# Tuning a minibinder against a DUF4440 protein

The target is a DUF4440 domain-containing protein from Actinomycetota.

Target sequence: MTSEHEDFHAIINIAIAYTWALDTKNFDALNDVFAPNATGMLNGVACDSRDAIIARISGSLLRLDFTQHLVGNHQVNITGDTATHRCQLHAQHVKTGTEGGDNFIIGGYYDDVFVRTANGWRIQHRVMQPTWRSDNANVVKK

Starting binder: QDPRLSIKMTPEDMEEYRAFLALARELAAAGDRDGLDDAADEFARSLFNLDDDDGDFYPRYAV

Structure prediction before any mutation:
Amino acid sequence: MTSEHEDFHAIINIAIAYTWALDTKNFDALNDVFAPNATGMLNGVACDSRDAIIARISGSLLRLDFTQHLVGNHQVNITGDTATHRCQLHAQHVKTGTEGGDNFIIGGYYDDVFVRTANGWRIQHRVMQPTWRSDNANVVKK
Amino acid sequence: QDPRLSIKMTPEDMEEYRAFLALARELAAAGDRDGLDDAADEFARSLFNLDDDDGDFYPRYAV
Repeated sequence: MTSEHEDFHAIINIAIAYTWALDTKNFDALNDVFAPNATGMLNGVACDSRDAIIARISGSLLRLDFTQHLVGNHQVNITGDTATHRCQLHAQHVKTGTEGGDNFIIGGYYDDVFVRTANGWRIQHRVMQPTWRSDNANVVKK
Repeated sequence: QDPRLSIKMTPEDMEEYRAFLALARELAAAGDRDGLDDAADEFARSLFNLDDDDGDFYPRYAV
């Protein structure tokens, strides 16, 4: 049996593990971030499976030279074996040689439902909502 | 009106995804930036199953 303090830490550590998976392009690690039946709404694109989430993320990030997804201002509310989580996101994207400049920043937030699985807390549903952008959008578009 | 795009993964889509990952990693290791861009764009278009000539796909592509 885990305390609320241990659950709070585990949930935030999963949210952090997501950012490391993205920023190191270790997309297989996302299978240990998301629940087996997870879904997402990533910047207006519905993903109806964990595989769809991972495909969406890898398809967006593999072409970039670097990314940095910084998260903070976590809010967690735990009810038994489910929880809600929110955090703010500041995400740098870099592709050297892009016409107009190498950098593009997306600001926004994650809004999540977590569930306790046999292997610990996992994201059941993730919303990624951008709220502002800065610098050169050509970095992330074709 | 279609307010959202949706991604569903069939077994065939998963095979395409794995092929994309293998190709993208090979192109990145070779320093082939143009090849990587082309592979990623082709995979993204296939993933969304879109003809994106005049759409606003850009905001929905970024994550």

All structures and outcomes here are computed rather than measured, so real binding may differ.

## The first helix, strand and loops

Binder Y17, in the first helix, rests against target A55. Would you expect Y17H to destabilise the complex?

Prediction: No, the complex is likely stabilised. H17 keeps that contact, reaches target I54 and hydrogen-bonds to target S58, while binder A24 meets target L62. The smaller polar ring probably fits better here. This variant becomes the parent, the base for further swaps until another beats it.

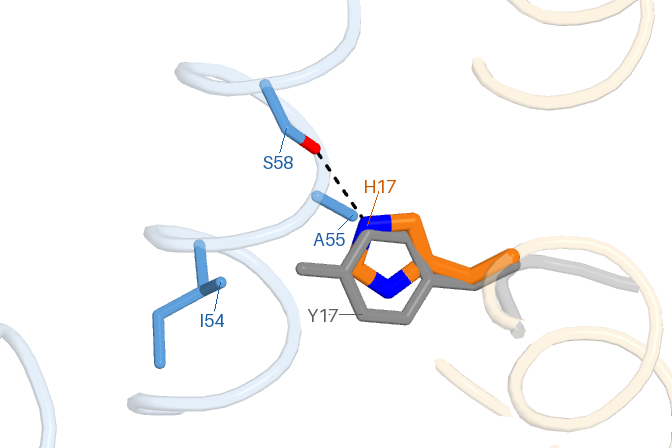
Y17H, with the old side chain gray, the new one orange, and target I54, A55 and S58 blue. Throughout, dashed lines are the polar contacts of just the one model drawn; the discussion ignores those that don't recur across predictions.

In the binder's strand, S6 grazes target A46 and D48. I7 forms backbone hydrogen bonds with both and touches target V45, A52 and R56. Would S6D with I7V be a step backward?

Prediction: Yes, binding worsens sharply. No reliable bound arrangement emerges. Repulsion between the new aspartate and target D48 may contribute.

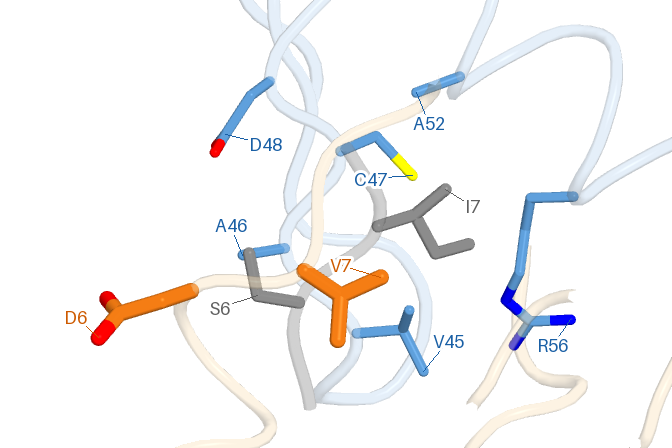
S6D and I7V on the parent's pose, beside target V45, A46, D48 and R56.

Binder L5 touches target V45 and pairs backbones with target A46, while R60, in the binder's tail, makes a backbone hydrogen bond to target S60. How does binding shift, if at all, with L5I and R60Y?

Prediction: It shifts upward, and both swaps carry forward. I5 keeps the same partners and Y60 finds no lasting one, so the contacts leave the gain unexplained.

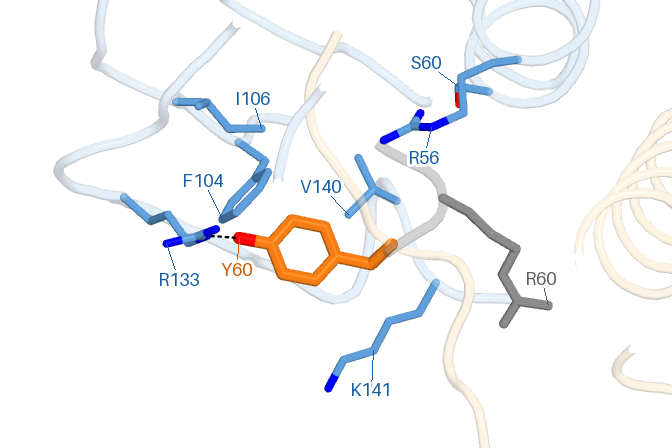
R60Y near target R56, S60 and R133.

Just past the strand, binder M9 lies against target D51, A52 and A55. Is the M9F variant a stronger binder than the parent?

Prediction: No, much weaker. F9 keeps those neighbours, and new backbone hydrogen bonds link it to target D48 and link binder R4 and I5 to target G44. However, target D48 loses its backbone bond with binder I7 and its contact with binder K8. The ring may disturb strand pairing in this setting.

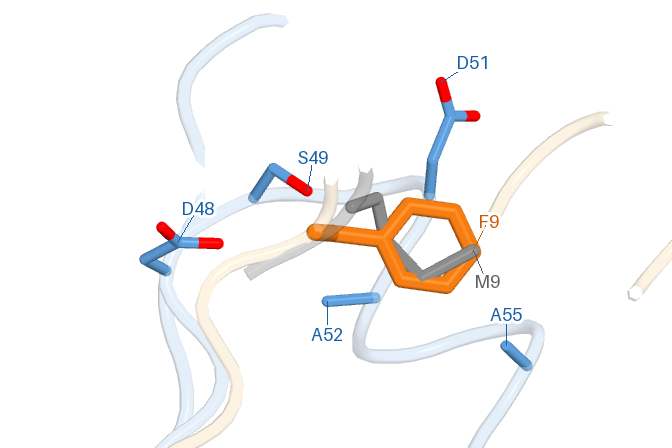
M9F beside target D48, D51, A52 and A55.

## The second helix and its neighbours

Binder I7 and F48 both touch target V45 and R56, while binder L36 meets target R63. Would you expect I7V, L36V and F48T to destabilise the complex?

Prediction: Yes, it is likely destabilised. V36 keeps its partner and V7 its backbone bonds, but neither V7 nor T48 holds on to target V45 or R56. The smaller side chains probably leave that patch uncovered.

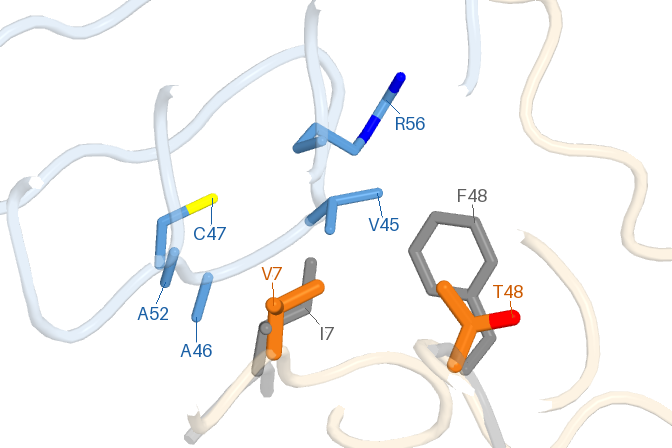
I7V and F48T around target V45, A52 and R56.

Binder D37 forms salt bridges with target R63 and K95, and binder F48 covers target V45 and R56. Would D37R with F48D set the binder back?

Prediction: Yes, a long way. The binder cannot be placed reliably. Plausibly, arginine repels the positive pair while aspartate removes hydrophobic cover.

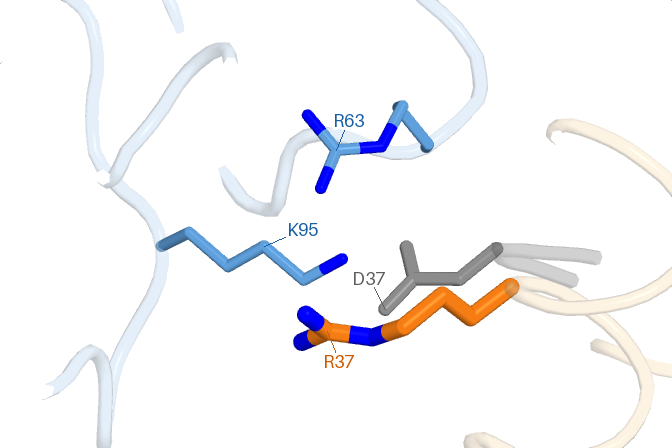
D37R on the parent's pose, with target R63 and K95.

Binder S6 skims target A46, and binder F48 sits on target V45 and R56. The tail's A62 touches target M128 and bonds through its backbone to target R56. Which way, if any, does binding move with S6K, F48Y and A62D?

Prediction: It moves downward. Yet K6 rests on target A46, Y48 hydrogen-bonds to target R56, and D62 adds target I106 and a hydrogen bond to target N43. The new bonds may not repay the cost of pulling polar groups out of water.

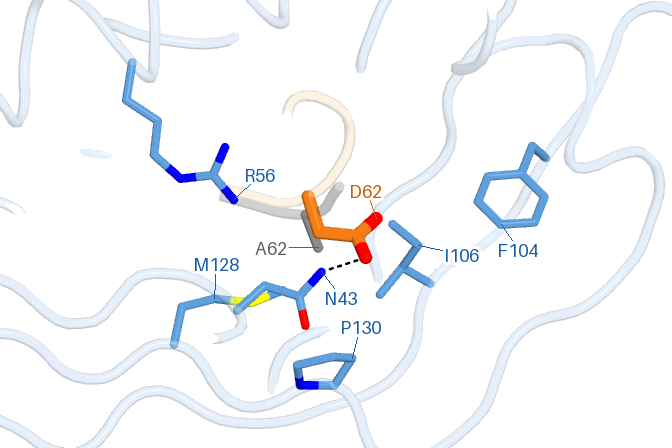
A62D among target N43, R56, I106 and M128.

Binder S6 only brushes target A46 and binder Y58 has no regular partner, whereas F48 presses on target V45 and R56. Does a variant with S6N, F48D and Y58W bind more strongly than the parent?

Prediction: No, far more weakly. Both variants containing F48D lack a dependable pose, which casts suspicion on that swap without isolating it.

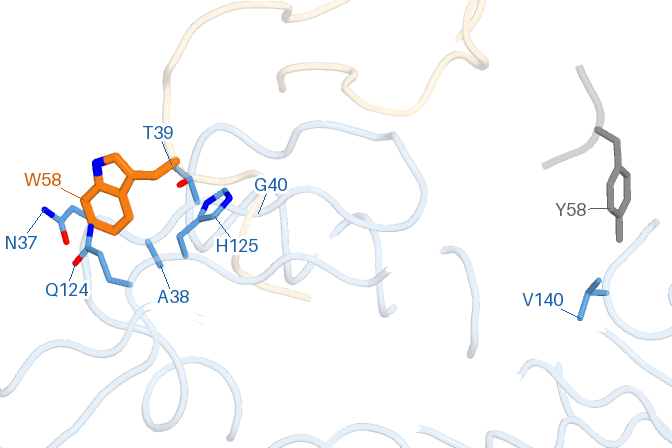
Y58W on the parent's pose, near target T39, H125 and V140.

## The tail and the helices

Binder I7 touches target V45, A52 and R56. In the tail, Y61 grazes target R56 and S60, and V63 nestles among target L42, R56, I57 and L61. Should I7V, Y61Q and V63L destabilise the complex?

Prediction: Yes, stability likely falls. Q61 hydrogen-bonds to target R56 and S60, but V7 trades target V45 and R56 for C47, and L63 loses target L61. Binder A62 also leaves target M128 and switches its backbone bond to target N43. Poorer packing may outweigh the polar gains.

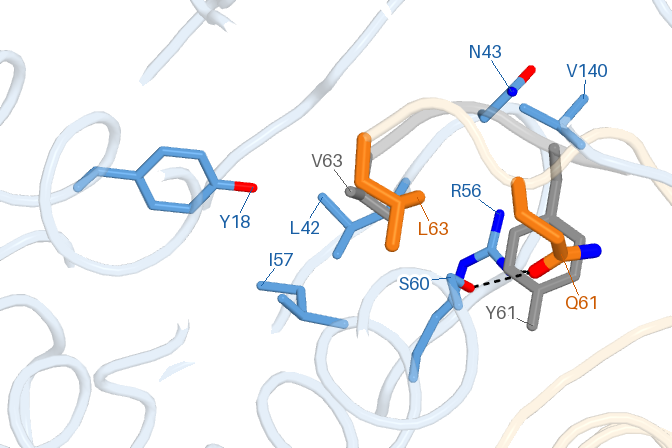
Y61Q and V63L with target L42, R56, I57 and S60.

Binder F20 lies across target G59 and L62, while binder Y61 sits loosely by target R56 and S60. Would F20L with Y61R be a step backward?

Prediction: Yes, a large one. No trustworthy pose appears. Leucine may cover the flat glycine surface poorly, or arginine may be repelled by target R56.

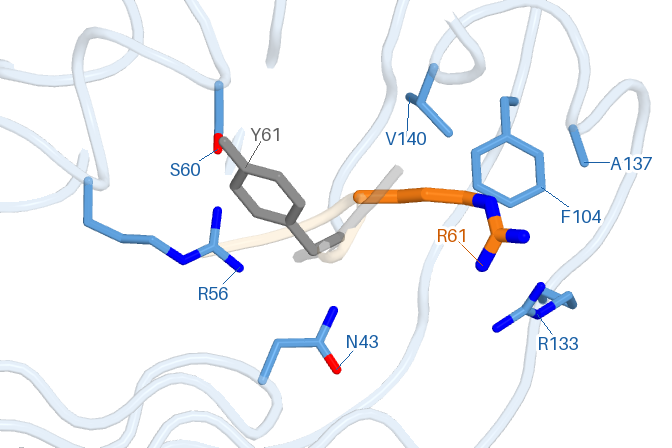
Y61R near target R56, S60 and R133.

Binder M9 contacts target D51, A52 and A55, binder M14 also meets that aspartate, and binder A40 touches target R63. How does binding shift, if at all, with M9F, M14R and A40S?

Prediction: It stays about level. F9 and the strand gain the same backbone bonds as with M9F alone, R14 forms a salt bridge with target D51, and S40 keeps its partner. This time binder I7 stays bonded to target D48, which may help explain why F9 is tolerated. The parent is unchanged.

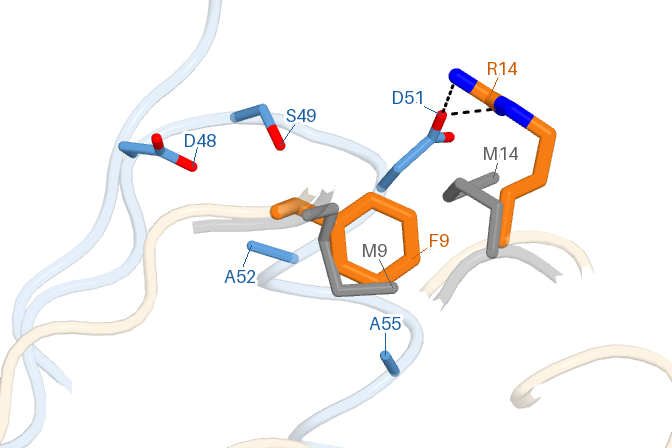
M9F and M14R beside target D48, D51 and A55.

Binder Y61 makes only glancing contact with target R56 and S60. Is the Y61M variant stronger than the parent?

Prediction: No, about equivalent, so the parent stays. M61 is just as loosely engaged, suggesting that the ring contributes little here.

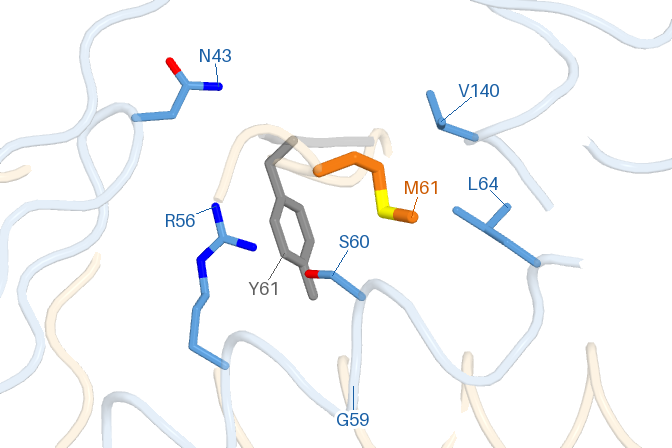
Y61M near target R56, S60 and V140.

Binder R33 forms a salt bridge with target D65 and hydrogen-bonds to the backbone of target T96. In the tail, Y61 skims target S60 and A62 touches target M128. Would you expect R33Q, Y61F and A62F to destabilise the complex?

Prediction: Yes, it is likely less stable. F61 settles on target S60, and F62 spreads over a patch including target F104, I106 and P130. Q33 bonds only to the backbone of target R63, so the lost salt bridge may cost more than the rings provide.

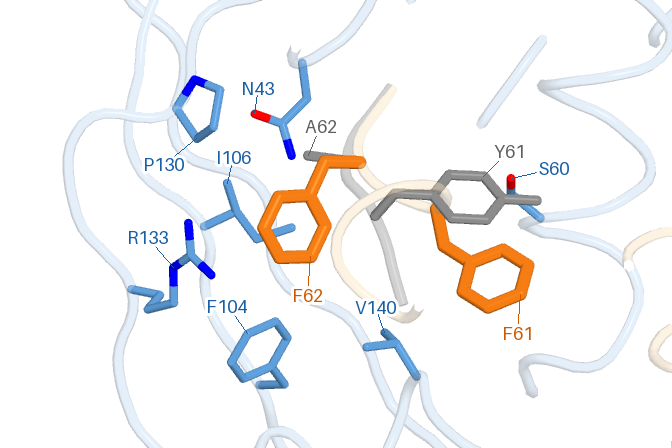
Y61F and A62F with target S60, F104, I106 and P130.

Binder R4 brushes target G44, and binder Y60 has no consistent contact. Would R4E with Y60F lose ground?

Prediction: No, it is more like standing still, and neither swap is kept. E4 has no stable partner, while F60 lies against target R56 and S60 and bonds to both through its backbone. Those extra contacts bring no evident net benefit.

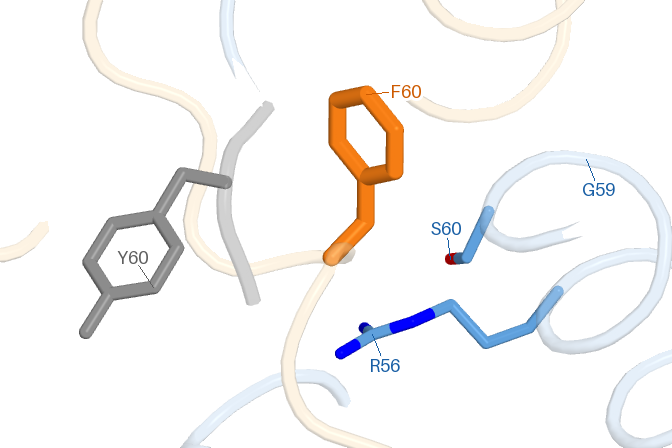
Y60F by target R56, G59 and S60, with the parent laid onto the variant's pose.

Binder R33 holds target D65 and T96, binder A44 lacks a lasting contact, and binder Y61 grazes target R56 and S60. Where does binding go with R33K, A44M and Y61M?

Prediction: It goes up, making this the parent. K33 preserves both interactions, M44 reaches target G59, and M61 rests on target S60 and V140. Since Y61M alone changes little, added hydrophobic cover from M44 is a plausible contributor, though the swaps may cooperate.

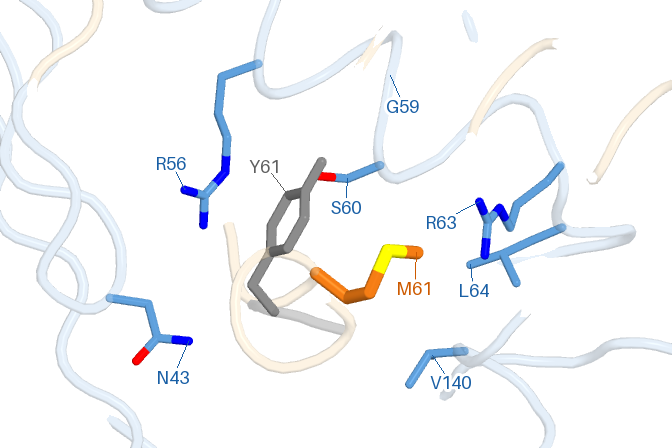
Y61M among target G59, S60, R63 and V140.

Binder M9 still lies on target D51, A52 and A55, and binder P59 makes a backbone hydrogen bond to target N43. Do M9F and P59D give a stronger binder than the parent?

Prediction: Yes, stronger, and both are kept. D59 retains the backbone bond and adds a salt bridge with target R133. The F9 backbone bonds to target D48 without displacing binder I7, and binder I5 bonds to target G44. The new charge pair and intact strand pairing probably both help.

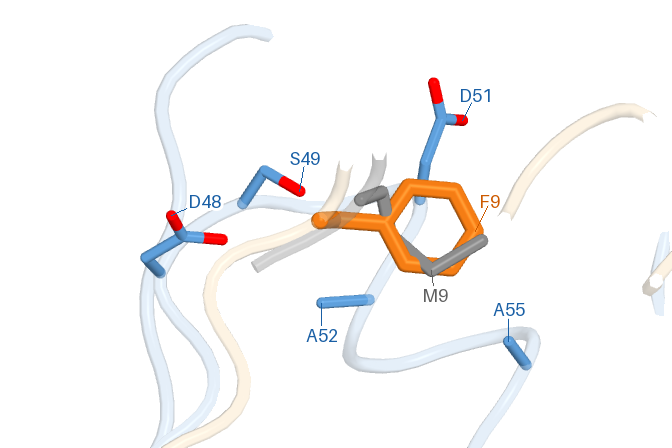
M9F with target D48, S49, D51, A52 and A55.

## The interface as a whole

That last variant is the best overall, predicted to bind far better than the starting design. It carries L5I, M9F, Y17H, R33K, A44M, P59D, R60Y and Y61M.

Final binder: QDPRISIKFTPEDMEEHRAFLALARELAAAGDKDGLDDAADEFMRSLFNLDDDDGDFYDYMAV

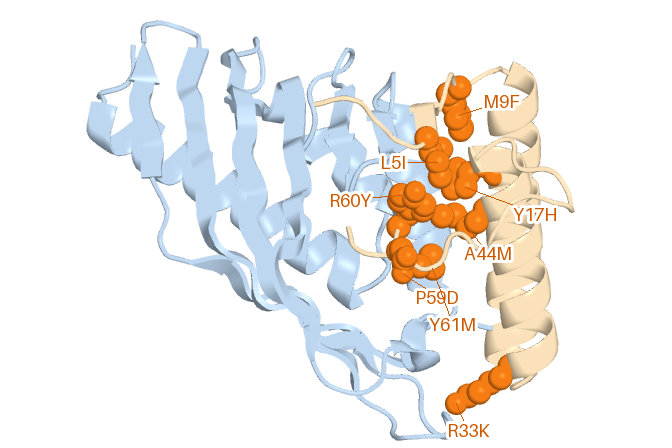
The final complex, with the target pale blue, the binder pale orange and changed side chains as orange spheres.

The predictions favor a binder strand paired with the target backbone from G44 to D48, with bulky hydrophobic binder residues I7 and F48 covering target V45 and R56. Along the target helix, they favor a compact hydrogen-bonding ring at binder position 17, the only gain traced to a single swap. The best design also shields target G59 with the nonpolar F20 and M44, and tucks V63 against target I57 and L61.

Around this core, the favored designs match charges: binder K33 with target D65, binder D37 with target R63 and K95, and binder D59 with target R133. Binder position 61 accepts tyrosine or methionine, while F9 is tolerated only alongside other swaps, in variants where the strand keeps its pairing.

Judging from combined swaps, the predictions argue against shrinking binder I7 or F20, making F48 polar, placing an acid beside target D48, or giving up salt bridges. They also suggest that new contacts alone are a poor reason to keep a swap.